# Designing a minibinder for a DUF1569 domain-containing protein

The target is a DUF1569 domain-containing protein from Micrococcales.

Target sequence: MSSPFTSSTDIPDAPSSLAALVTFVDTLESRVRQQGSGAVLLSPRGTYSFSETAQHAAQSIGYSMTGYPHLAPVSLRVTVGRAVKHLFLRRGAMRHNLSAPVSGAPELDPAMPDLAAVAVLRTAVNALVAFTGDLQPHPTYGRCTKAQVVNLQTQHLREHLPGADAPAAPQPATPAR

Starting binder: MEEDEEEFFEYLYEALKQLGLPEKFTPEDIKEILEIIAENGDLIYEFEKFGLIDFEAFKKFFK

Co-folded model of the target and the binder:
């Protein structure tokens, strides 16, 4: 017997699952199609456009499967990087430099239309969902399980696009509506 | 005692910079990081393996 999954909307920012990542992209795409990308808040701490943000997130997700171009030294990744990874996993929210590109990655295309960039992101997410191979080390956090990759990539999306996966807040009643 | 503690924190902050992590970790963030290290024998081992922490000296941060 399935019931409405009110528990998923009632749970505070719990560690993300594969379903949460897929829901993020579903909600993001639906909002952009219905209301345009202007309805999606970009973090004020970043400098990327909406399209660049989606492309940047897609690069990060893709590299978790194919390998990042540049990694921090292994001694730092397995010590401080791993400790910070556990901090973010424990808190359910990360904080990073939102203007930093993925080191060694191709430049983002500033002319890519918003929905095309969302499609690039969805393609990366769908590939991760289906992926059964060996995930590649993160430049900072080192090796991660698939559950950890999914969690951290969802946190990454949430930091760039705050509130994009939250249910729409009830609109306050407009006076003289 | 203060020399060992200062040296560890200097290493930690320098490592955060090299990893591209924010320099604005608060004292509370640092305390939580130290607790995570202390709770995870694998992390203590890696820090000791790379000569970054003496396990006996490390215990002092948590008492």
């Amino acid at each position: 017997m399935s019931s409405p999954f009110t528990s998923s909307t009632d749970i505070p920012d719990a560690p993300s699952s594969l379903a949460a990542l897929v829901t993020f992209v579903d909600t993001l795409e639906s909002r952009v199609r219905q209301q345009g990308s202007g309805a999606v808040l970009l973090s004020p701490r970043g400098t990327y456009s909406f399209s660049e943000t989606a492309q940047h997130a897609a690069q990060s997700i893709g590299y978790s499967m194919t390998g990042y171009p540049h990694l921090a030294p292994v001694s730092l990744r397995v010590t401080v990087g791993r400790a910070v990874k556990h901090l973010f996993l424990r808190r359910g929210a990360m904080r990073h430099n939102l203007s930093a590109p993925v080191s060694g990655a191709p430049e983002l295309d500033p002319a890519m239309p918003d929905l095309a960039a969302v499609a690039v992101l969805r393609t990366a997410v769908n590939a991760l969902v289906a992926f059964t191979g060996d995930l590649q080390p993160h430049p900072t956090y080192g090796r991660c399980t698939k559950a950890q990759v999914v969690n951290l990539q969802t946190q990454h999306l949430r930091e760039h696009l705050p509130g994009a996966d939250a249910p729409a807040a009830p609109q306050p009643a407009t006076p003289a509506r | 005692m203060e020399e060992d503690e200062e040296e560890f924190f200097e290493y930690l902050y320098e490592a955060l910079k090299q990893l591209g992590l924010p320099e604005k970790f608060t004292p509370e963030d640092i305390k939580e990081i130290l607790e995570i290290i202390a709770e995870n024998g694998d992390l203590i081992y890696e820090f000791e393996k790379f000569g970054l922490i003496d396990f006996e000296a490390f215990k002092k941060f948590f008492k």

All structures and binding effects described here are computed, and none is measured.

## Trial 1: L16N, D29I and L43I

Do L16N, D29I and L43I leave the target bound more firmly than the parent does, the parent being the best design so far?

No, far less firmly, the prediction says. In the parent, L16 rests on the target's V80, D29 forms a salt bridge with its R91, and L43 lies against its R82 and A83. The variant has no reliable placement. Losing a hydrophobic contact or a charge pair could each matter, but the effects cannot be separated.

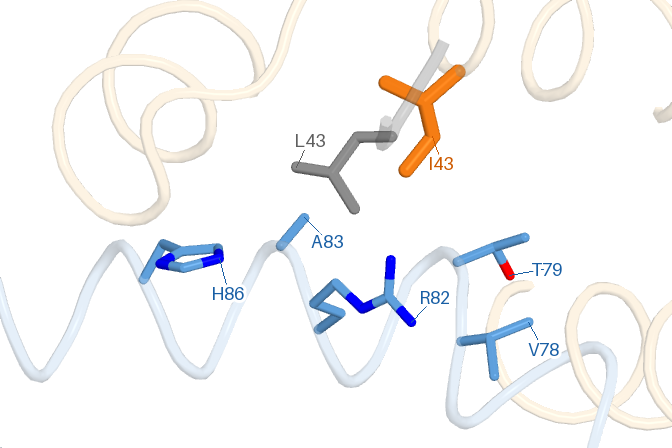
L43I (old side chain gray, new orange) is overlaid on the parent's pose near target residues T79, R82 and A83 (blue). Here and below, any dashes link polar atoms that lie close in one sampled model; some don't hold up in repeat predictions, and the text doesn't count them.

## Trial 2: F47N

Does the F47N variant bind more tightly than the parent?

No, it is predicted to bind much less tightly. F47, in the binder's third helix, covers the target's T79 and V80, and with asparagine the binding arrangement becomes uncertain. A small polar amide is probably a poor substitute for a ring on this largely nonpolar patch.

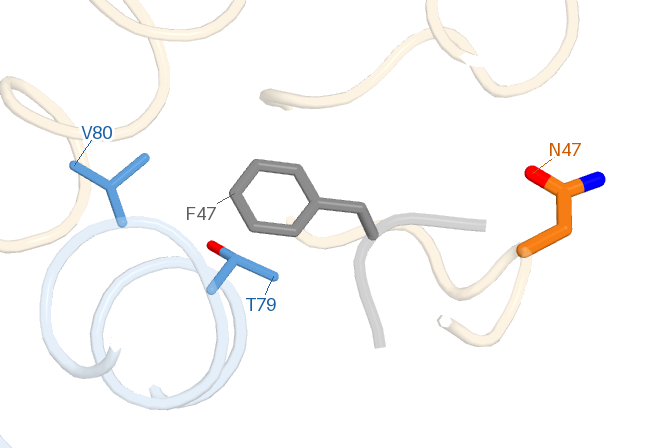
F47N is overlaid on the parent's pose beside target T79 and V80.

## Trial 3: L19H, I36E and L43I

Suppose L19H, I36E and L43I are introduced. What happens to binding?

It is expected to weaken. L19 touches the target's L76, V80 and T140, whereas H19 lies against its H70, L71, A72 and P139 and hydrogen-bonds to the A72 backbone. E36 forms a salt bridge with the target's R90 but gives up isoleucine's contact with its L87. I43 keeps leucine's partners and adds the target's T79. The new polar bonds may not repay the lost hydrophobic packing.

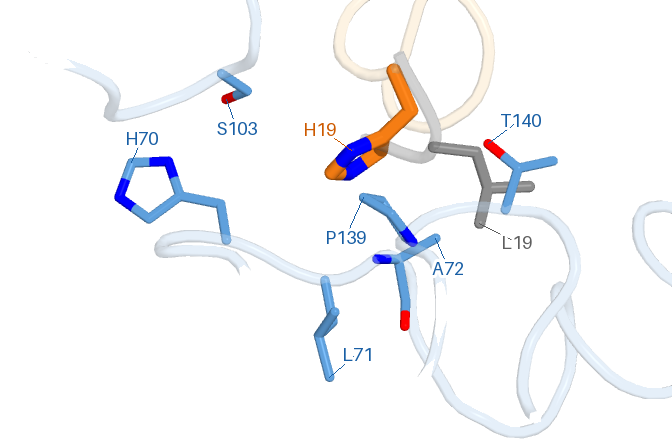
L19H is shown near target H70, L71, A72 and P139, with the parent overlaid on the new pose.

## Trial 4: E32Q

Is the E32Q variant a stronger binder than the parent, or a weaker one?

A far weaker one, as modelled. E32, in the binder's second helix, leans on the target's L87 and pairs with its R91. The variant cannot be placed with any certainty. Glutamine has nearly the same shape but no charge, suggesting that the negative charge matters beside this arginine-rich stretch.

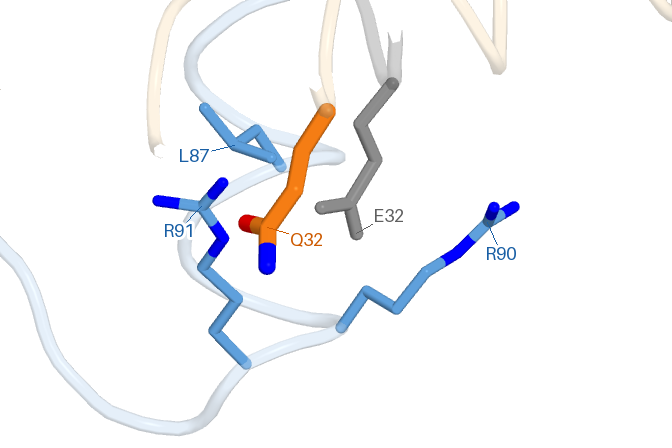
E32Q is overlaid on the parent's pose near target L87, R90 and R91.

## Trial 5: L19E and D29E

Does the variant with L19E and D29E lose affinity for the target?

Yes, much of its predicted affinity is lost, and no dependable pose emerges. D29E keeps the charge that pairs with the target's R91, whereas L19E puts a charge where leucine meets the target's L76 and V80. Chemistry makes L19E the likelier cause, though this trial cannot isolate it.

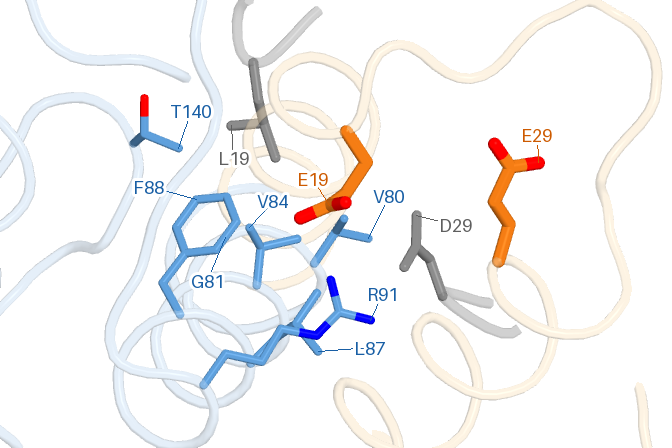
L19E and D29E are overlaid on the parent's pose near target V80, V84, R91 and T140.

## Trial 6: D29W and E32W

Do D29W and E32W give a firmer hold on the target than the parent has?

No, the computed hold is far looser, and the binder's position is unresolved. Both acids form salt bridges with the target's R91 in the parent. Tryptophan can stack on arginine, but here it apparently cannot replace charge pairing, and its bulk may add to the cost.

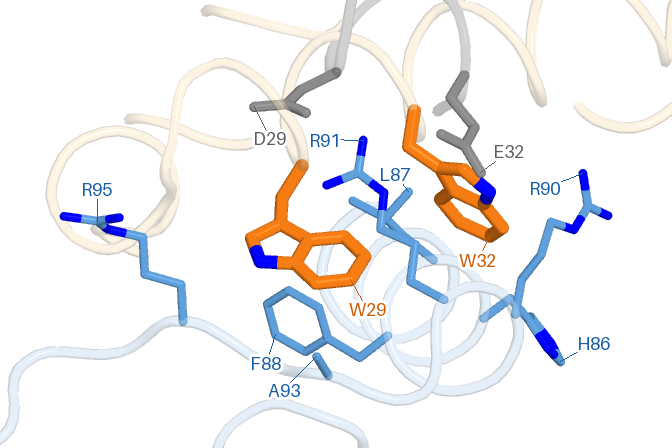
D29W and E32W are overlaid on the parent's pose near target L87, R90, R91 and R95.

## Trial 7: L19D

Does the L19D variant bind more tightly than the parent?

No, far less tightly in the prediction, which finds no trustworthy arrangement. L19, in the binder's first helix, nestles against the target's L76, V80 and T140. Aspartate is short, charged and costly to shield from water, so this result, like the one with glutamate, suggests that acids do not suit the site.

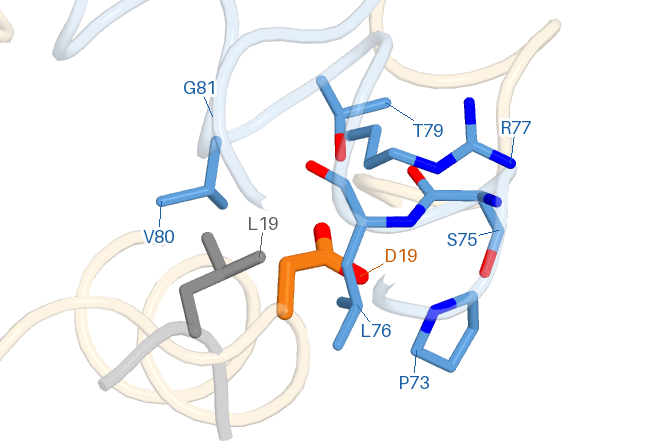
L19D is overlaid on the parent's pose near target L76, R77 and V80.

## Trial 8: A15G and K24Y

What happens to binding if A15G and K24Y are introduced?

It is predicted to improve. K24, in a binder loop, only grazes the target's R95, whereas Y24 lies along its R95, H96 and N97 and makes a backbone hydrogen bond to R95. The binder's F25 also reaches the target's L87, while G15 loses most of alanine's contact with target V80. Swapping a positive charge beside arginine for a broad ring plausibly explains the gain, though neither replacement is tested alone. Both pass into the new parent.

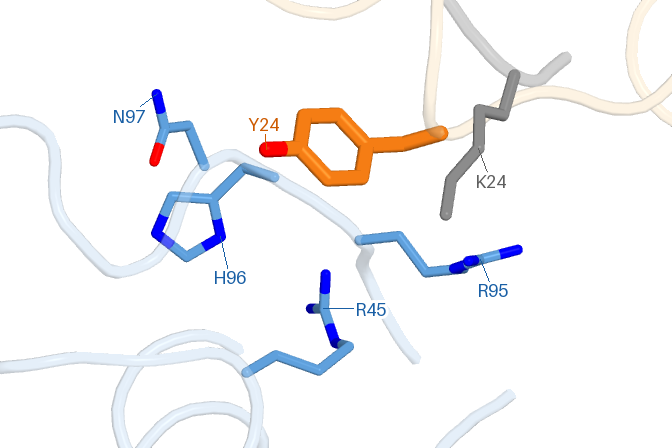
K24Y is shown with target R45, R95, H96 and N97.

## Trial 9: Q18N and L19M

Which better describes the variant with Q18N and L19M: stronger than the parent, or weaker?

Weaker, by prediction. The shorter N18 scarcely reaches the target's L76, on which Q18 rests. M19 keeps leucine's partners and adds the target's A72 and G81. Elsewhere, the binder's Y11 and L16 gain packing, but its F25 leaves target L87 and its E32 loses a salt bridge to target R90. Touching more residues need not mean a better fit.

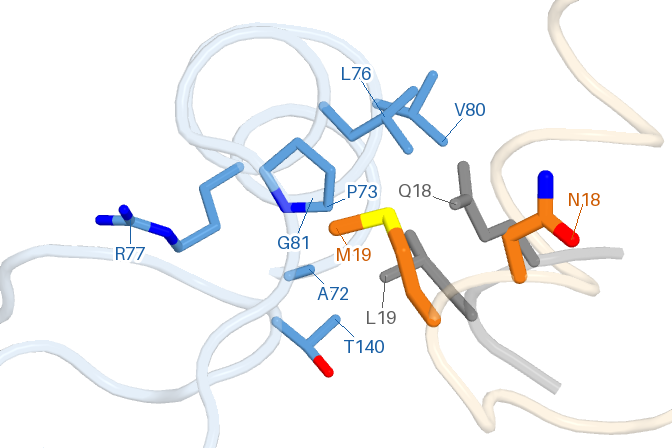
L19M and Q18N are shown near target A72, L76, V80, G81 and T140.

## Trial 10: L52F

Does the L52F variant lose affinity for the target?

No, predicted affinity is about the same. L52, in a loop after the binder's third helix, touches the target's T79, and phenylalanine adds its S75. The binder's E32 loses its salt bridge to target R90. The extra contact brings no evident net benefit, and the parent keeps L52.

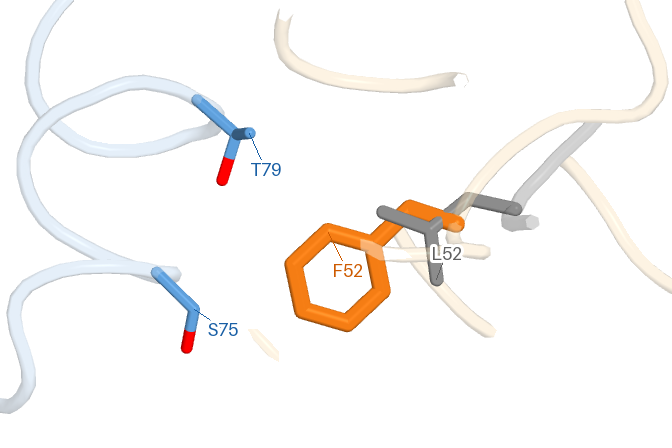
L52F is shown beside target S75 and T79.

## Trial 11: I36Y and F47W

With I36Y and F47W, is the target held more firmly than by the parent?

No, it is expected to be held much less firmly. I36 fits against the target's H86, L87 and R90, while Y36 meets its A83 and H86 instead. The binder's E39 also loses its salt bridge to R90. W47 retains phenylalanine's contacts with the target's T79 and V80. The disturbance points toward position 36, although the larger ring at 47 may contribute.

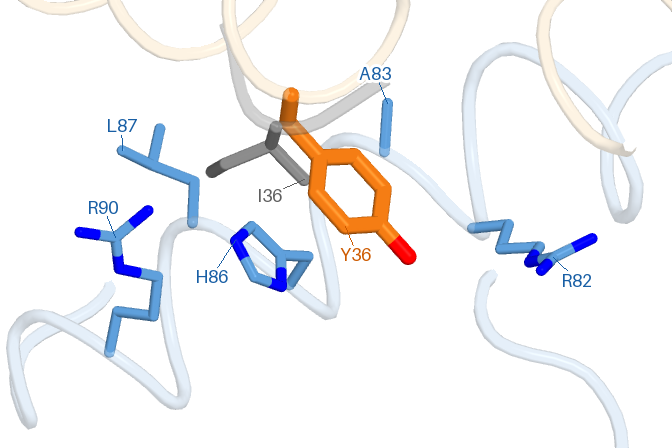
I36Y is shown near target A83, H86, L87 and R90.

## Trial 12: L12N

Does the L12N variant bind more tightly than the parent?

No, its modelled binding is far weaker. L12 presses on the target's V80, but N12 makes no lasting contact. The binder's Q18 also loses target L76, and its L19 loses target V80 and T140. This leucine probably helps seat the whole first helix.

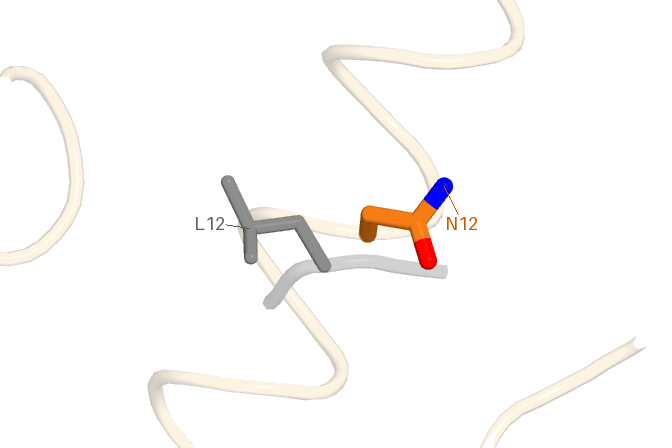
L12N is shown with the parent overlaid on the new pose and no target residue near enough to draw.

## Trial 13: L52V

Suppose L52V is introduced. How does binding respond?

It likely improves, according to the prediction. Valine gives up leucine's contact with the target's T79, while the binder's Y11 gains packing on target L76 and T79. The binder's F25 loses target L87, and its E32 loses the bridge to target R90. Valine may let Y11 settle closer, although phenylalanine's neutral result shows that size alone is not the explanation. This variant becomes the parent.

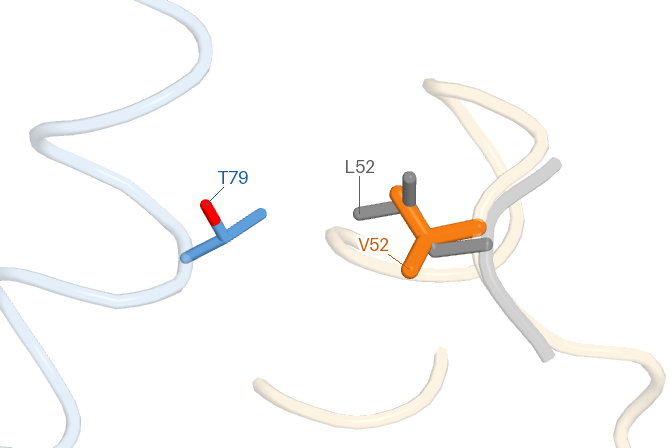
L52V is shown near target T79.

## Trial 14: I36W

Is the I36W variant a stronger or a weaker binder than the parent?

A much weaker one is predicted, with no convincing pose. Isoleucine sits among the target's H86, L87 and R90, where tryptophan is probably too bulky. That reading agrees with the earlier variant containing I36Y.

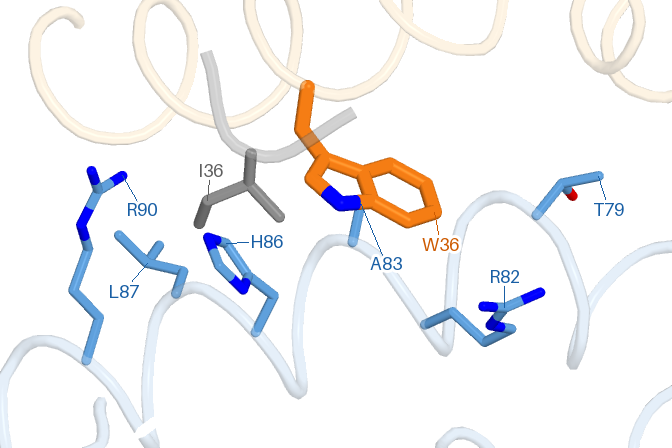
I36W is shown near target A83, H86, L87 and R90.

## Trial 15: A38Y and F50Y

Does the variant with A38Y and F50Y lose affinity?

Yes, predicted affinity falls. Position 38 makes no steady contact with either side chain, and Y50 rests on the target's S75 and V78 just as F50 does. The binder shifts, however, and its Y11 loses packing on target L76 and hydrogen bonds to target T79 and the S75 backbone. The local contacts do not reveal which replacement causes the shift.

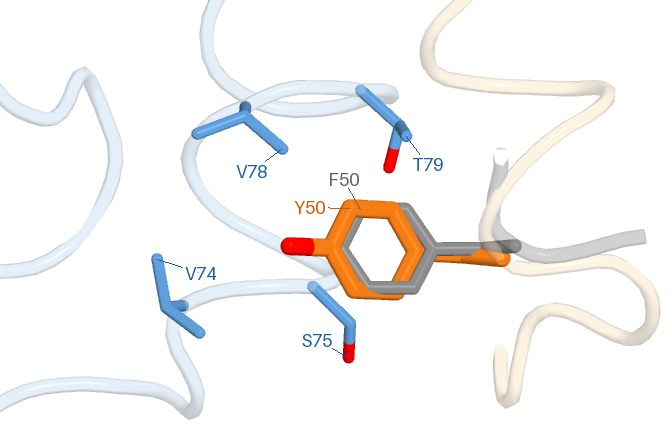
F50Y is shown near target V74, S75, V78 and T79.

## Trial 16: I33F

Does I33F leave the target bound more firmly than the parent does?

No, far less firmly, as computed. I33, in the binder's second helix, touches the target's L87, whereas F33 meets its V84 instead. The binder moves, and its Y11 again loses its hold on the target's S75, L76 and T79. The rigid ring may fit poorly enough to dislodge distant contacts.

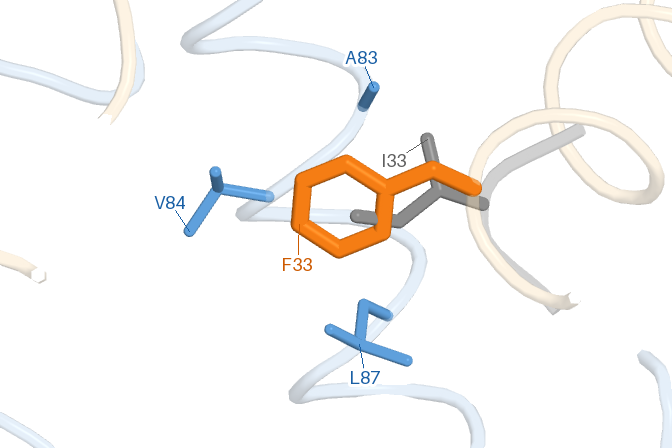
I33F is shown with target A83, V84 and L87.

## Trial 17: I33L, E46A and F50Y

Does the variant with I33L, E46A and F50Y bind more tightly than the parent?

Yes, it is predicted to bind more tightly. L33 keeps isoleucine's contact with the target's L87 and adds its A83 and V84. A46 still touches the target's V78 but forfeits glutamate's salt bridge to its R82. Y50 keeps the same partners, target S75 and V78, and the binder's L21 loses target T140. Leucine's broader fit is a plausible cause, but no replacement is isolated, and F50Y also appears in a weaker variant. All three are kept.

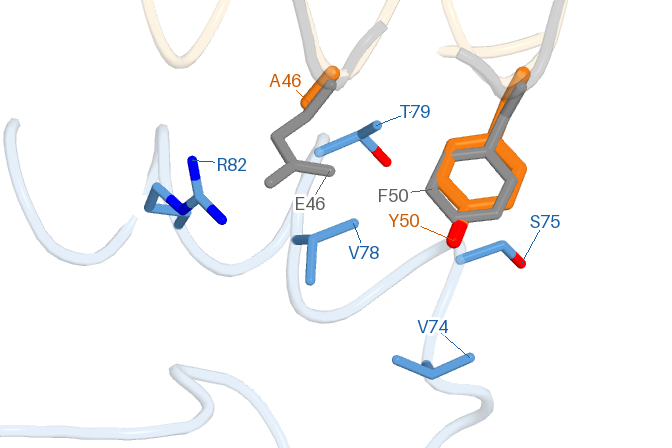
F50Y and E46A are shown near target S75, V78 and R82.

## What this target wants from a binder

The best design carries A15G, K24Y, I33L, E46A, F50Y and L52V, and is predicted, with a confidently modelled interface, to bind far better than the starting design.

Final binder: MEEDEEEFFEYLYEGLKQLGLPEYFTPEDIKELLEIIAENGDLIYAFEKYGVIDFEAFKKFFK

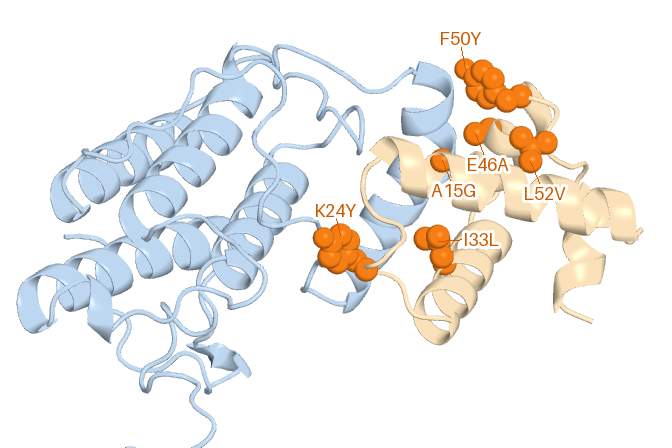
The final complex shows the target in pale blue, the binder in pale orange and the changed side chains as orange spheres.

The predictions favor hydrophobic cover for the target's helical face from L76 to F88. The binder's L12, L16, L19 and F47 surround target V80, and asparagine at 12 or 47, or aspartate at 19, is very costly even alone. Against the target's A83 to L87, they favor aliphatic side chains, leucine at binder position 33 and isoleucine at 36, over bulky rings.

At the edges, the favored design has Y24 along the target's R95 to N97, and Y11 hydrogen-bonding to the target's S75 and T79, with a valine at 52 that need not touch the target. The binder's D29, E32 and E39 pair with the target's R91 and R90, and the evidence for keeping an acid is clearest at 32, while the bridge from 46 appears dispensable. Overall, the predictions favor keeping those acids and avoiding polar or oversized side chains in the hydrophobic center.